The target is basic blue protein from Mesangiospermae: MAQGSGSASQAKFWVALLFCFLVFWENVDAATYTVGGSNGWTFNMATWPRGKRFRAGDTLFFKYDATIHNVVAVNRGGYRSCITPAGAKVYKSGKDEVKLGKGMNYFICNIAGHCESGMKIAINAV

The starting antibody Fv, numbered sequentially along each of VH and VL, is: VH: QVQLVQSGAEVKKPGASVKVSCKASGYTFTYPFMNWMRQAPGQGLEWMGWIITNNGFTKYADKFQGRVTFTLDTSISTAYMELSRLRSDDTAVYYCARGGKGPIHLAYWGQGTLVTVSS VL: DVVMTQSPLSLPVTLGQPASISCRSSQSLLNSNGNNMLHWYLQKPGQSPQLLIYKASNRYSGVPDRFSGSGSGTDFTLKISRVEAEDVGVYYCMQFVSATRTFGQGTKLEIK

Predicted complex (target, then binder):
Amino acid sequence: MAQGSGSASQAKFWVALLFCFLVFWENVDAATYTVGGSNGWTFNMATWPRGKRFRAGDTLFFKYDATIHNVVAVNRGGYRSCITPAGAKVYKSGKDEVKLGKGMNYFICNIAGHCESGMKIAINAV
Amino acid sequence: QVQLVQSGAEVKKPGASVKVSCKASGYTFTYPFMNWMRQAPGQGLEWMGWIITNNGFTKYADKFQGRVTFTLDTSISTAYMELSRLRSDDTAVYYCARGGKGPIHLAYWGQGTLVTVSS
Amino acid sequence: DVVMTQSPLSLPVTLGQPASISCRSSQSLLNSNGNNMLHWYLQKPGQSPQLLIYKASNRYSGVPDRFSGSGSGTDFTLKISRVEAEDVGVYYCMQFVSATRTFGQGTKLEIK
């Protein structure tokens, strides 16, 4: 009785540890953030990221009126100067899900004057 | 109905400053940009800059940078343009204008304010 | 800065005839949403400018259908199919592609 149960018990133990690890791993994975909260993606957004911890693979959800706004992934220079670099990825559906890469991620609205009006965010994803 | 009503005509001497007001009234889905333009006698329209009515951010045309200041008094729905160190070539009609619904455009214009700069 | 160049600067037209005004920009006015950020205004004598055409080709509310806009990128045209007396004034194009605004020099339309 005891010798036979020892071997089967070890196997069940390792399967349980693997399952717990997989469940833990999934629970630590991606989070989704609605940019601007209930106000959505709009003017004066530069302070929205404060107090939040972002990780690579997290998703930003941009909700906005697509007739007047867009979302442009830019570099640091584009963020600071509100200039769209050549080949920049543009989102314009009004309900855009954007996955964060590791390191700094910069987003602006590049409709004339909007980035200058604070429609920009800078996010460090670890 | 959206209306933009500007302050009355002004006569100034060179070196003085002028402050033009633009009061907004009426219901609209307004784009938050208030723009300022001017038009010298017999000349075309010239953009001076804009102010964002809900956060106060400004953009000035390079020509006016350092001489022009835009401000707001949101309690009375009024925007102001102040131009300093006036010269005779600042004689112009000054306009405020803002957008309507949807696309970016200057749909609503004030009636204009004549500023005359003469010695 | 984006330079806007209009032609002609003076446009005498016989009443009832068509008119055409050209506007060229020093750089493309096509934005990332696929819109041409070019607007047309009419300033009638003694009046403030009024919006005619937005985003190159869209007539603003209340604008007669004899007005039409066309073009893309750097070359734009405003057309009036049949000029009426009330169309007299100065026509301006303006760019909104960047944070700055730039007007063309204006085209004075008059009945000859």

All structures and binding outcomes here are predictions from modeled complexes, not measurements.

The first trial makes VH G102A in CDR-H3, where the glycine only grazes target I68. Placed in the starting design, which serves as the reference, the mutation leaves predicted binding about where it was. The alanine also just brushes I68, so its methyl group seems to add little, and VL N33 loses its packing on target K92. The glycine stays.

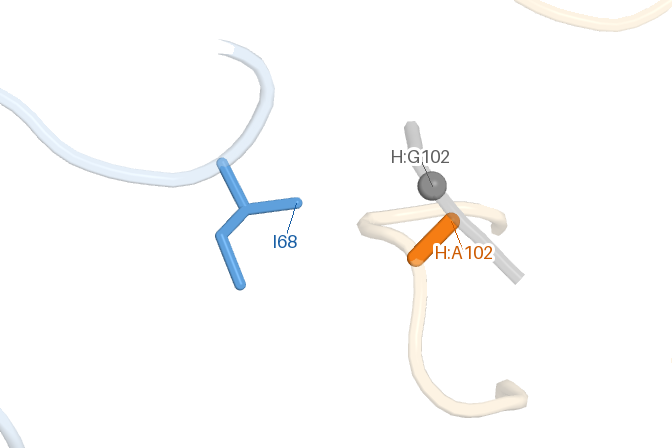
VH G102A beside target I68, with the old residue gray, the new one orange and the target blue. Throughout, dashed lines are the polar contacts of just the one model drawn; a bond that most other predictions lack is treated as absent in the text.

The next trial pairs VH Y31W with VH F57W. The tyrosine lies against target I68 and H114 and hydrogen bonds to the latter, while the phenylalanine rests on target S117. Next to the reference, this variant is predicted to bind worse and is dropped. It has no reliable pose. The larger rings may fit poorly, but neither can be singled out.

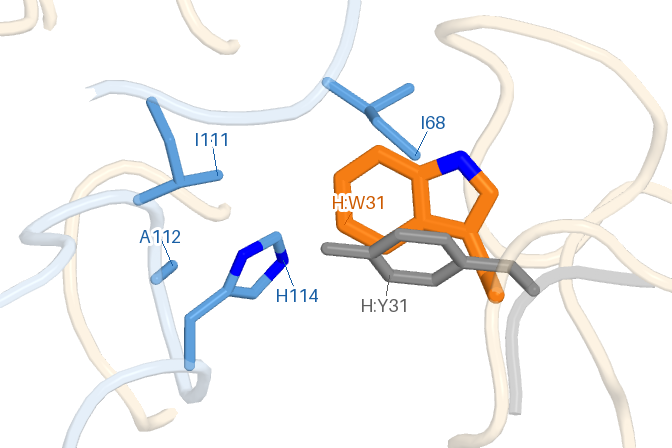
VH Y31W laid onto the reference pose, near target I68, I111, A112 and H114.

VL S32R replaces a CDR-L1 serine that sits against target V90 and hydrogen bonds to target N110. The variant is predicted to engage the target far less strongly than the reference does. Its placement is uncertain, but a long, charged arginine plausibly overfills a site suited to a small hydroxyl. The serine is retained.

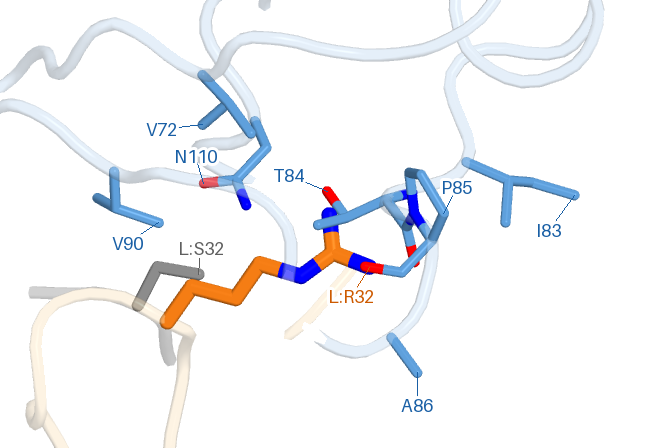
VL S32R laid onto the reference pose, among target residues including V72, P85, V90 and N110.

VH I52S and VL A99K come together. The isoleucine leans on target S117, and the alanine scarcely reaches target A112, G113 and E116. When introduced into this binder, the pair greatly improves predicted binding. VH S52 hydrogen bonds to S117, while VL K99 lies along E116, forms a salt bridge with it and hydrogen bonds to the backbone of target S81 and C82. VH N55 gains a bond to the E116 backbone, and both it and VH F33 settle against S117 as VH F57 leaves that residue. Each mutation gives a polar target residue a complementary partner, so either or both may be responsible. This variant becomes the reference.

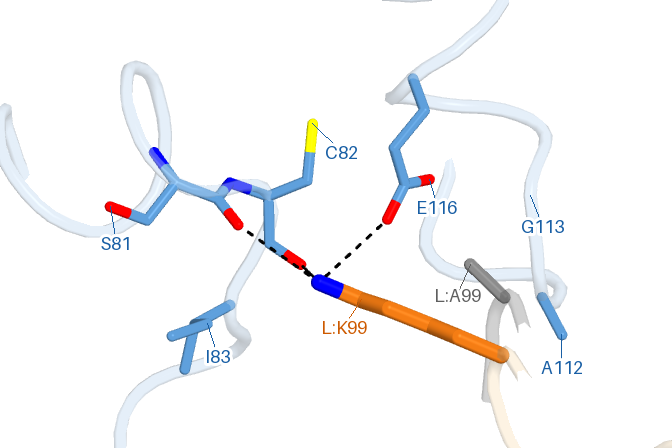
VL A99K with target S81, C82, A112, G113 and E116.

VH P32A and VH N55Q alter a proline resting on target F43 and the asparagine that contacts target S117 and the E116 backbone. Owing to these mutations, the modeled complex weakens greatly, and both are discarded. No dependable pose emerges. Losing the rigid proline ring or extending the amide too far could each be the cause.

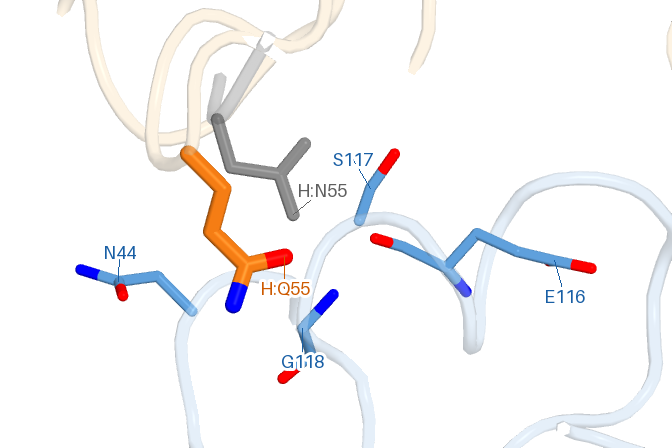
VH N55Q with target N44, E116, S117 and G118.

VH P32Y changes only the proline against target F43. According to the structural model, it sharply decreases binding, so the proline stays. The new contacts cannot be assigned with confidence. Since both variants lacking this proline fare badly, its compact shape or its restraint on CDR-H1 may matter.

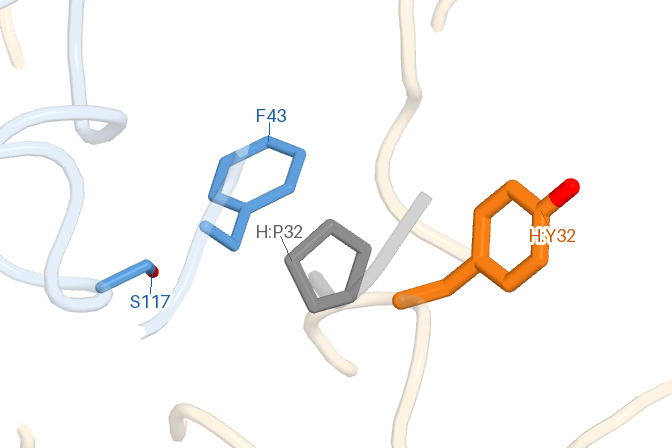
VH P32Y laid onto the reference pose, near target F43 and S117.

VH F57H swaps a CDR-H2 ring that now rests on target E116. Placed in the reference, it shifts predicted binding unfavorably and is not kept. Histidine rests on E116 too, so the contacts do not explain the loss, though a smaller, more polar ring may cover the surface less well.

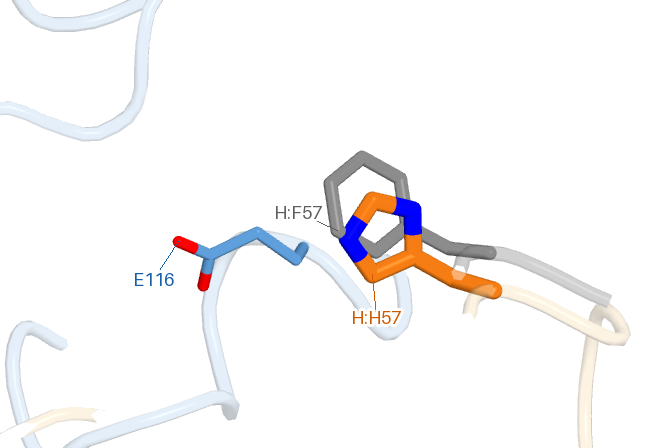
VH F57H beside target E116.

VL S98T adds a methyl group to a CDR-L3 serine that skims target A112. Next to the reference, the variant is predicted to bind better. Threonine touches A112 just as lightly, while the backbone of VH N54 gains a hydrogen bond to target N44. The benefit may be indirect, perhaps from the branched side chain steadying its loop. The mutation joins the reference.

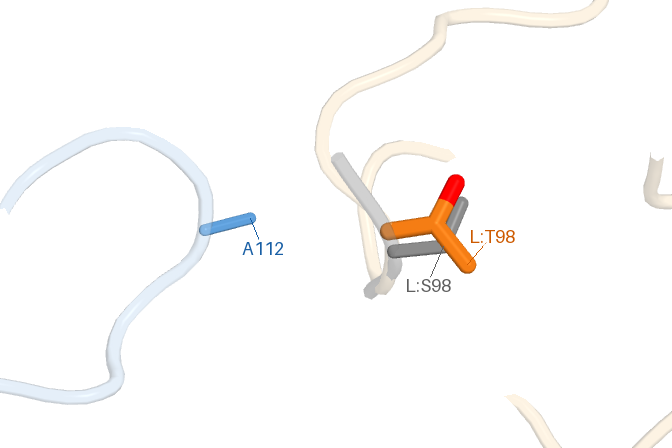
VL S98T beside target A112.

VL S32T makes the same exchange at the serine that contacts target V90 and hydrogen bonds to target N110. This variant is expected to engage the target about as strongly as the reference does. Both contacts survive, and VL K55 gains a hydrogen bond to the backbone of target T67. Unlike arginine, threonine remains small and keeps a hydroxyl, which probably explains the tolerance. The reference is unchanged.

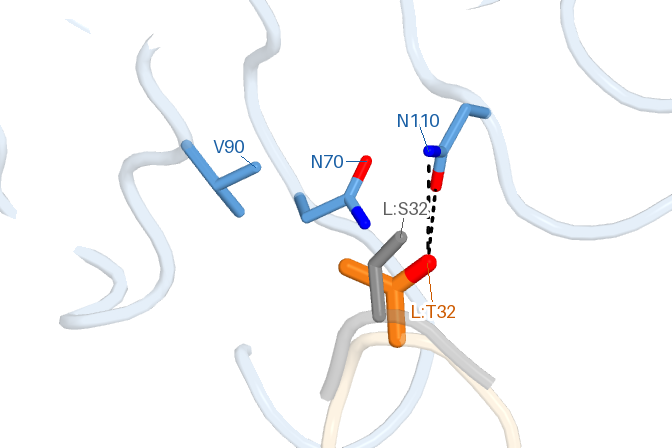
VL S32T with target N70, V90 and N110.

VH N55L replaces the asparagine that lies on target S117 and bonds to the backbone of target E116. Introduced into this binder, it severely impairs predicted binding. Leucine still meets S117, but its side chain cannot hydrogen bond. VH S52 also loses its bond to S117, and VH N54 trades its backbone bond to target N44 for other bonds to N44 and the S117 backbone. These apparently cannot replace the original polar network, and the asparagine stays.

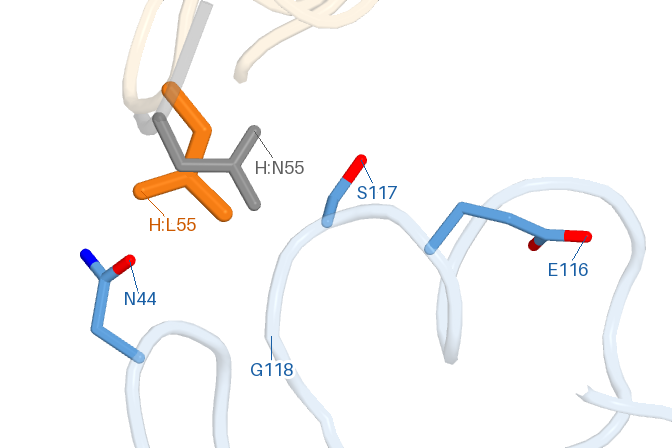
VH N55L with target N44, E116, S117 and G118.

VH P103G removes a CDR-H3 ring that presses on target I68. Owing to this mutation, the modeled complex strengthens. The glycine makes no lasting contact itself, but the neighboring VH G102 backbone now hydrogen bonds to target H114, and VH N54 settles on target F43. Meanwhile VH Y31 lets go of H114, and VH F33 of F43. Added flexibility may let the loop turn its backbone toward the histidine. This variant becomes the reference.

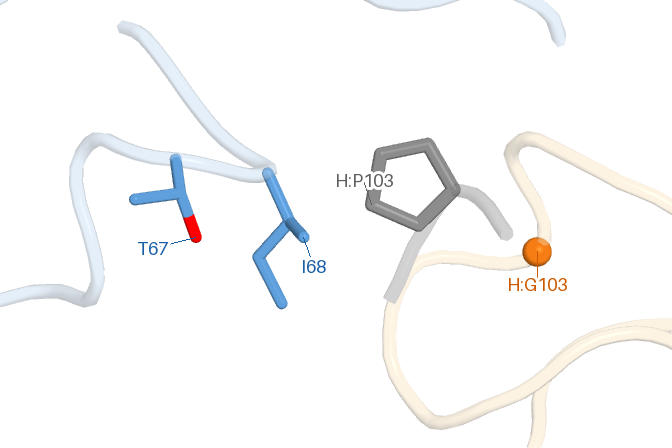
VH P103G with target T67 and I68.

VH S52N is tried with VL M37L. The serine hydrogen bonds to target S117, whereas the methionine has no persistent target contact. According to the structural model, the pair greatly decreases binding and is set aside. VH N52 still bonds to S117, but the pose shifts. VH N54 loses target F43 and N44, and VH N55 its bond to target E116, although VH Y31 and VH F33 regain some packing. The larger asparagine may displace CDR-H2, but an indirect effect of the leucine cannot be excluded.

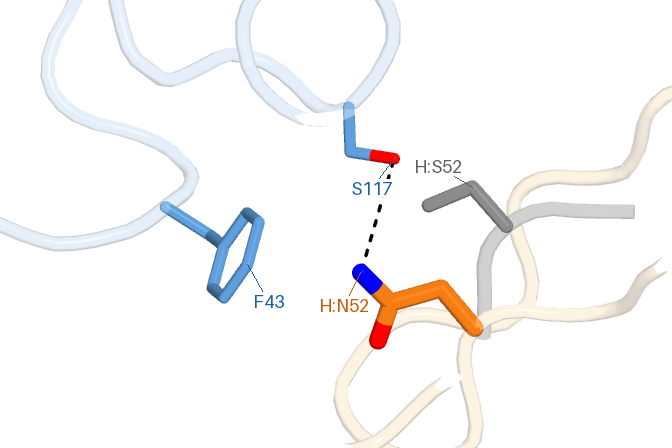
VH S52N with target F43 and S117.

VH G102A returns, now with VL V97I. The glycine's backbone bonds to target H114, and the valine lightly touches target A112. Placed in the reference, the two shift predicted binding unfavorably, and neither is kept. The isoleucine adds no contact, and the alanine loses the H114 bond and merely brushes target I68. VH Y31 takes up target H114 and F43, while VH N54 releases F43 and target N44. Alanine was neutral here before the backbone bond existed, so its cost may depend on the surrounding loop, though this trial does not separate the two mutations.

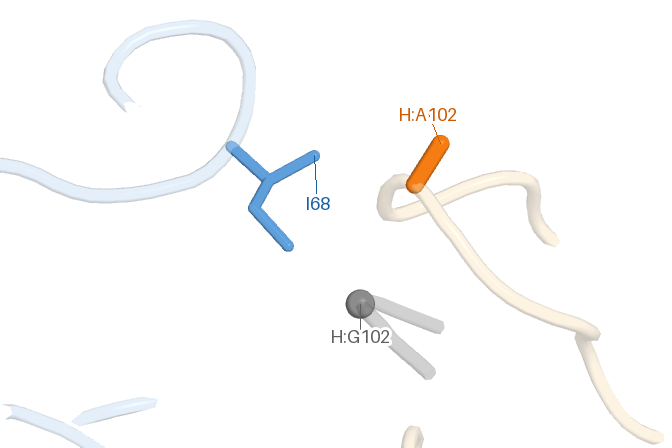
VH G102A near target I68, with the reference binder laid onto the new pose.

VL K99E reverses the charge of the lysine that lies along target E116 and forms a salt bridge with it. Next to the reference, the variant is predicted to bind far worse. Two negative side chains now sit close together, so repulsion probably replaces attraction. The lysine stays.

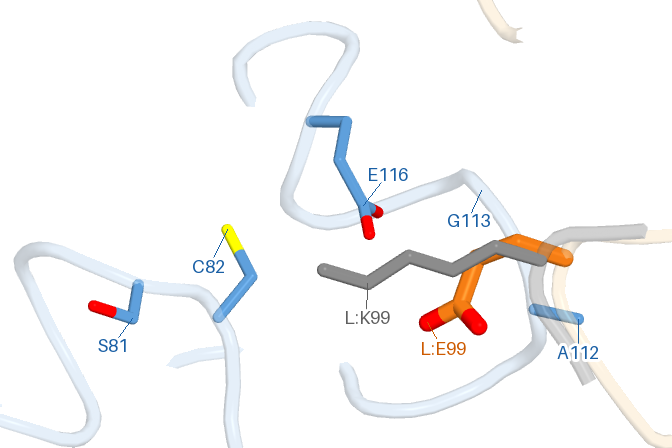
VL K99E with target S81, C82, A112, G113 and E116.

The best design carries VH I52S, VH P103G, VL S98T and VL A99K. Its interface is modeled with confidence, and it is predicted to bind far better than the start: VH: QVQLVQSGAEVKKPGASVKVSCKASGYTFTYPFMNWMRQAPGQGLEWMGWISTNNGFTKYADKFQGRVTFTLDTSISTAYMELSRLRSDDTAVYYCARGGKGGIHLAYWGQGTLVTVSS VL: DVVMTQSPLSLPVTLGQPASISCRSSQSLLNSNGNNMLHWYLQKPGQSPQLLIYKASNRYSGVPDRFSGSGSGTDFTLKISRVEAEDVGVYYCMQFVTKTRTFGQGTKLEIK

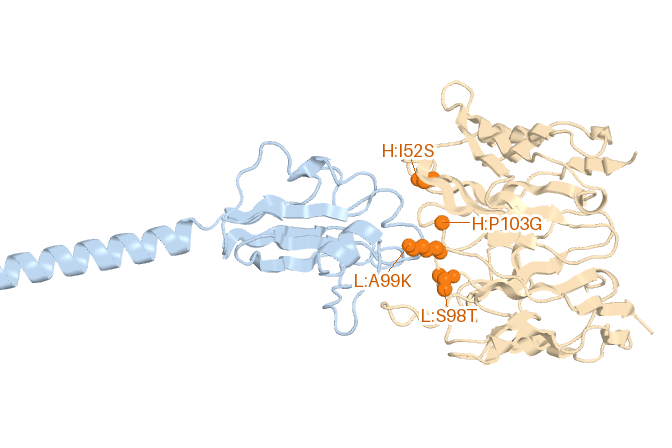
The final complex, with the target pale blue, the binder pale orange and side chains that differ from the start as orange spheres.

Against this target, the predictions favor polar partners for target E116 and S117: a positive side chain at VL 99, a small hydroxyl at VH 52 and asparagine at VH 55, with phenylalanine at VH 57 resting on E116. They also favor proline at VH 32 against target F43, glycines at VH 102 and 103 so that the loop backbone can meet target H114, and threonine at VL 98. Serine or threonine suits VL 32, beside target V90 and N110.

Other contacts are present but untested by mutation. The rings of VH F33 and VH W50 cover target G113, VH N54 meets target F43 and N44, VL N33 bonds to target H69 and N70, and VL K55 bonds to target T67.

The predictions disfavor a negative charge facing target E116, a hydrophobic replacement at VH 55, histidine at VH 57, and bulky side chains at VH 32 or VL 32. Variants that enlarge VH 52, or VH 31 and 57 together, also fare worse, although that evidence comes only from paired mutations.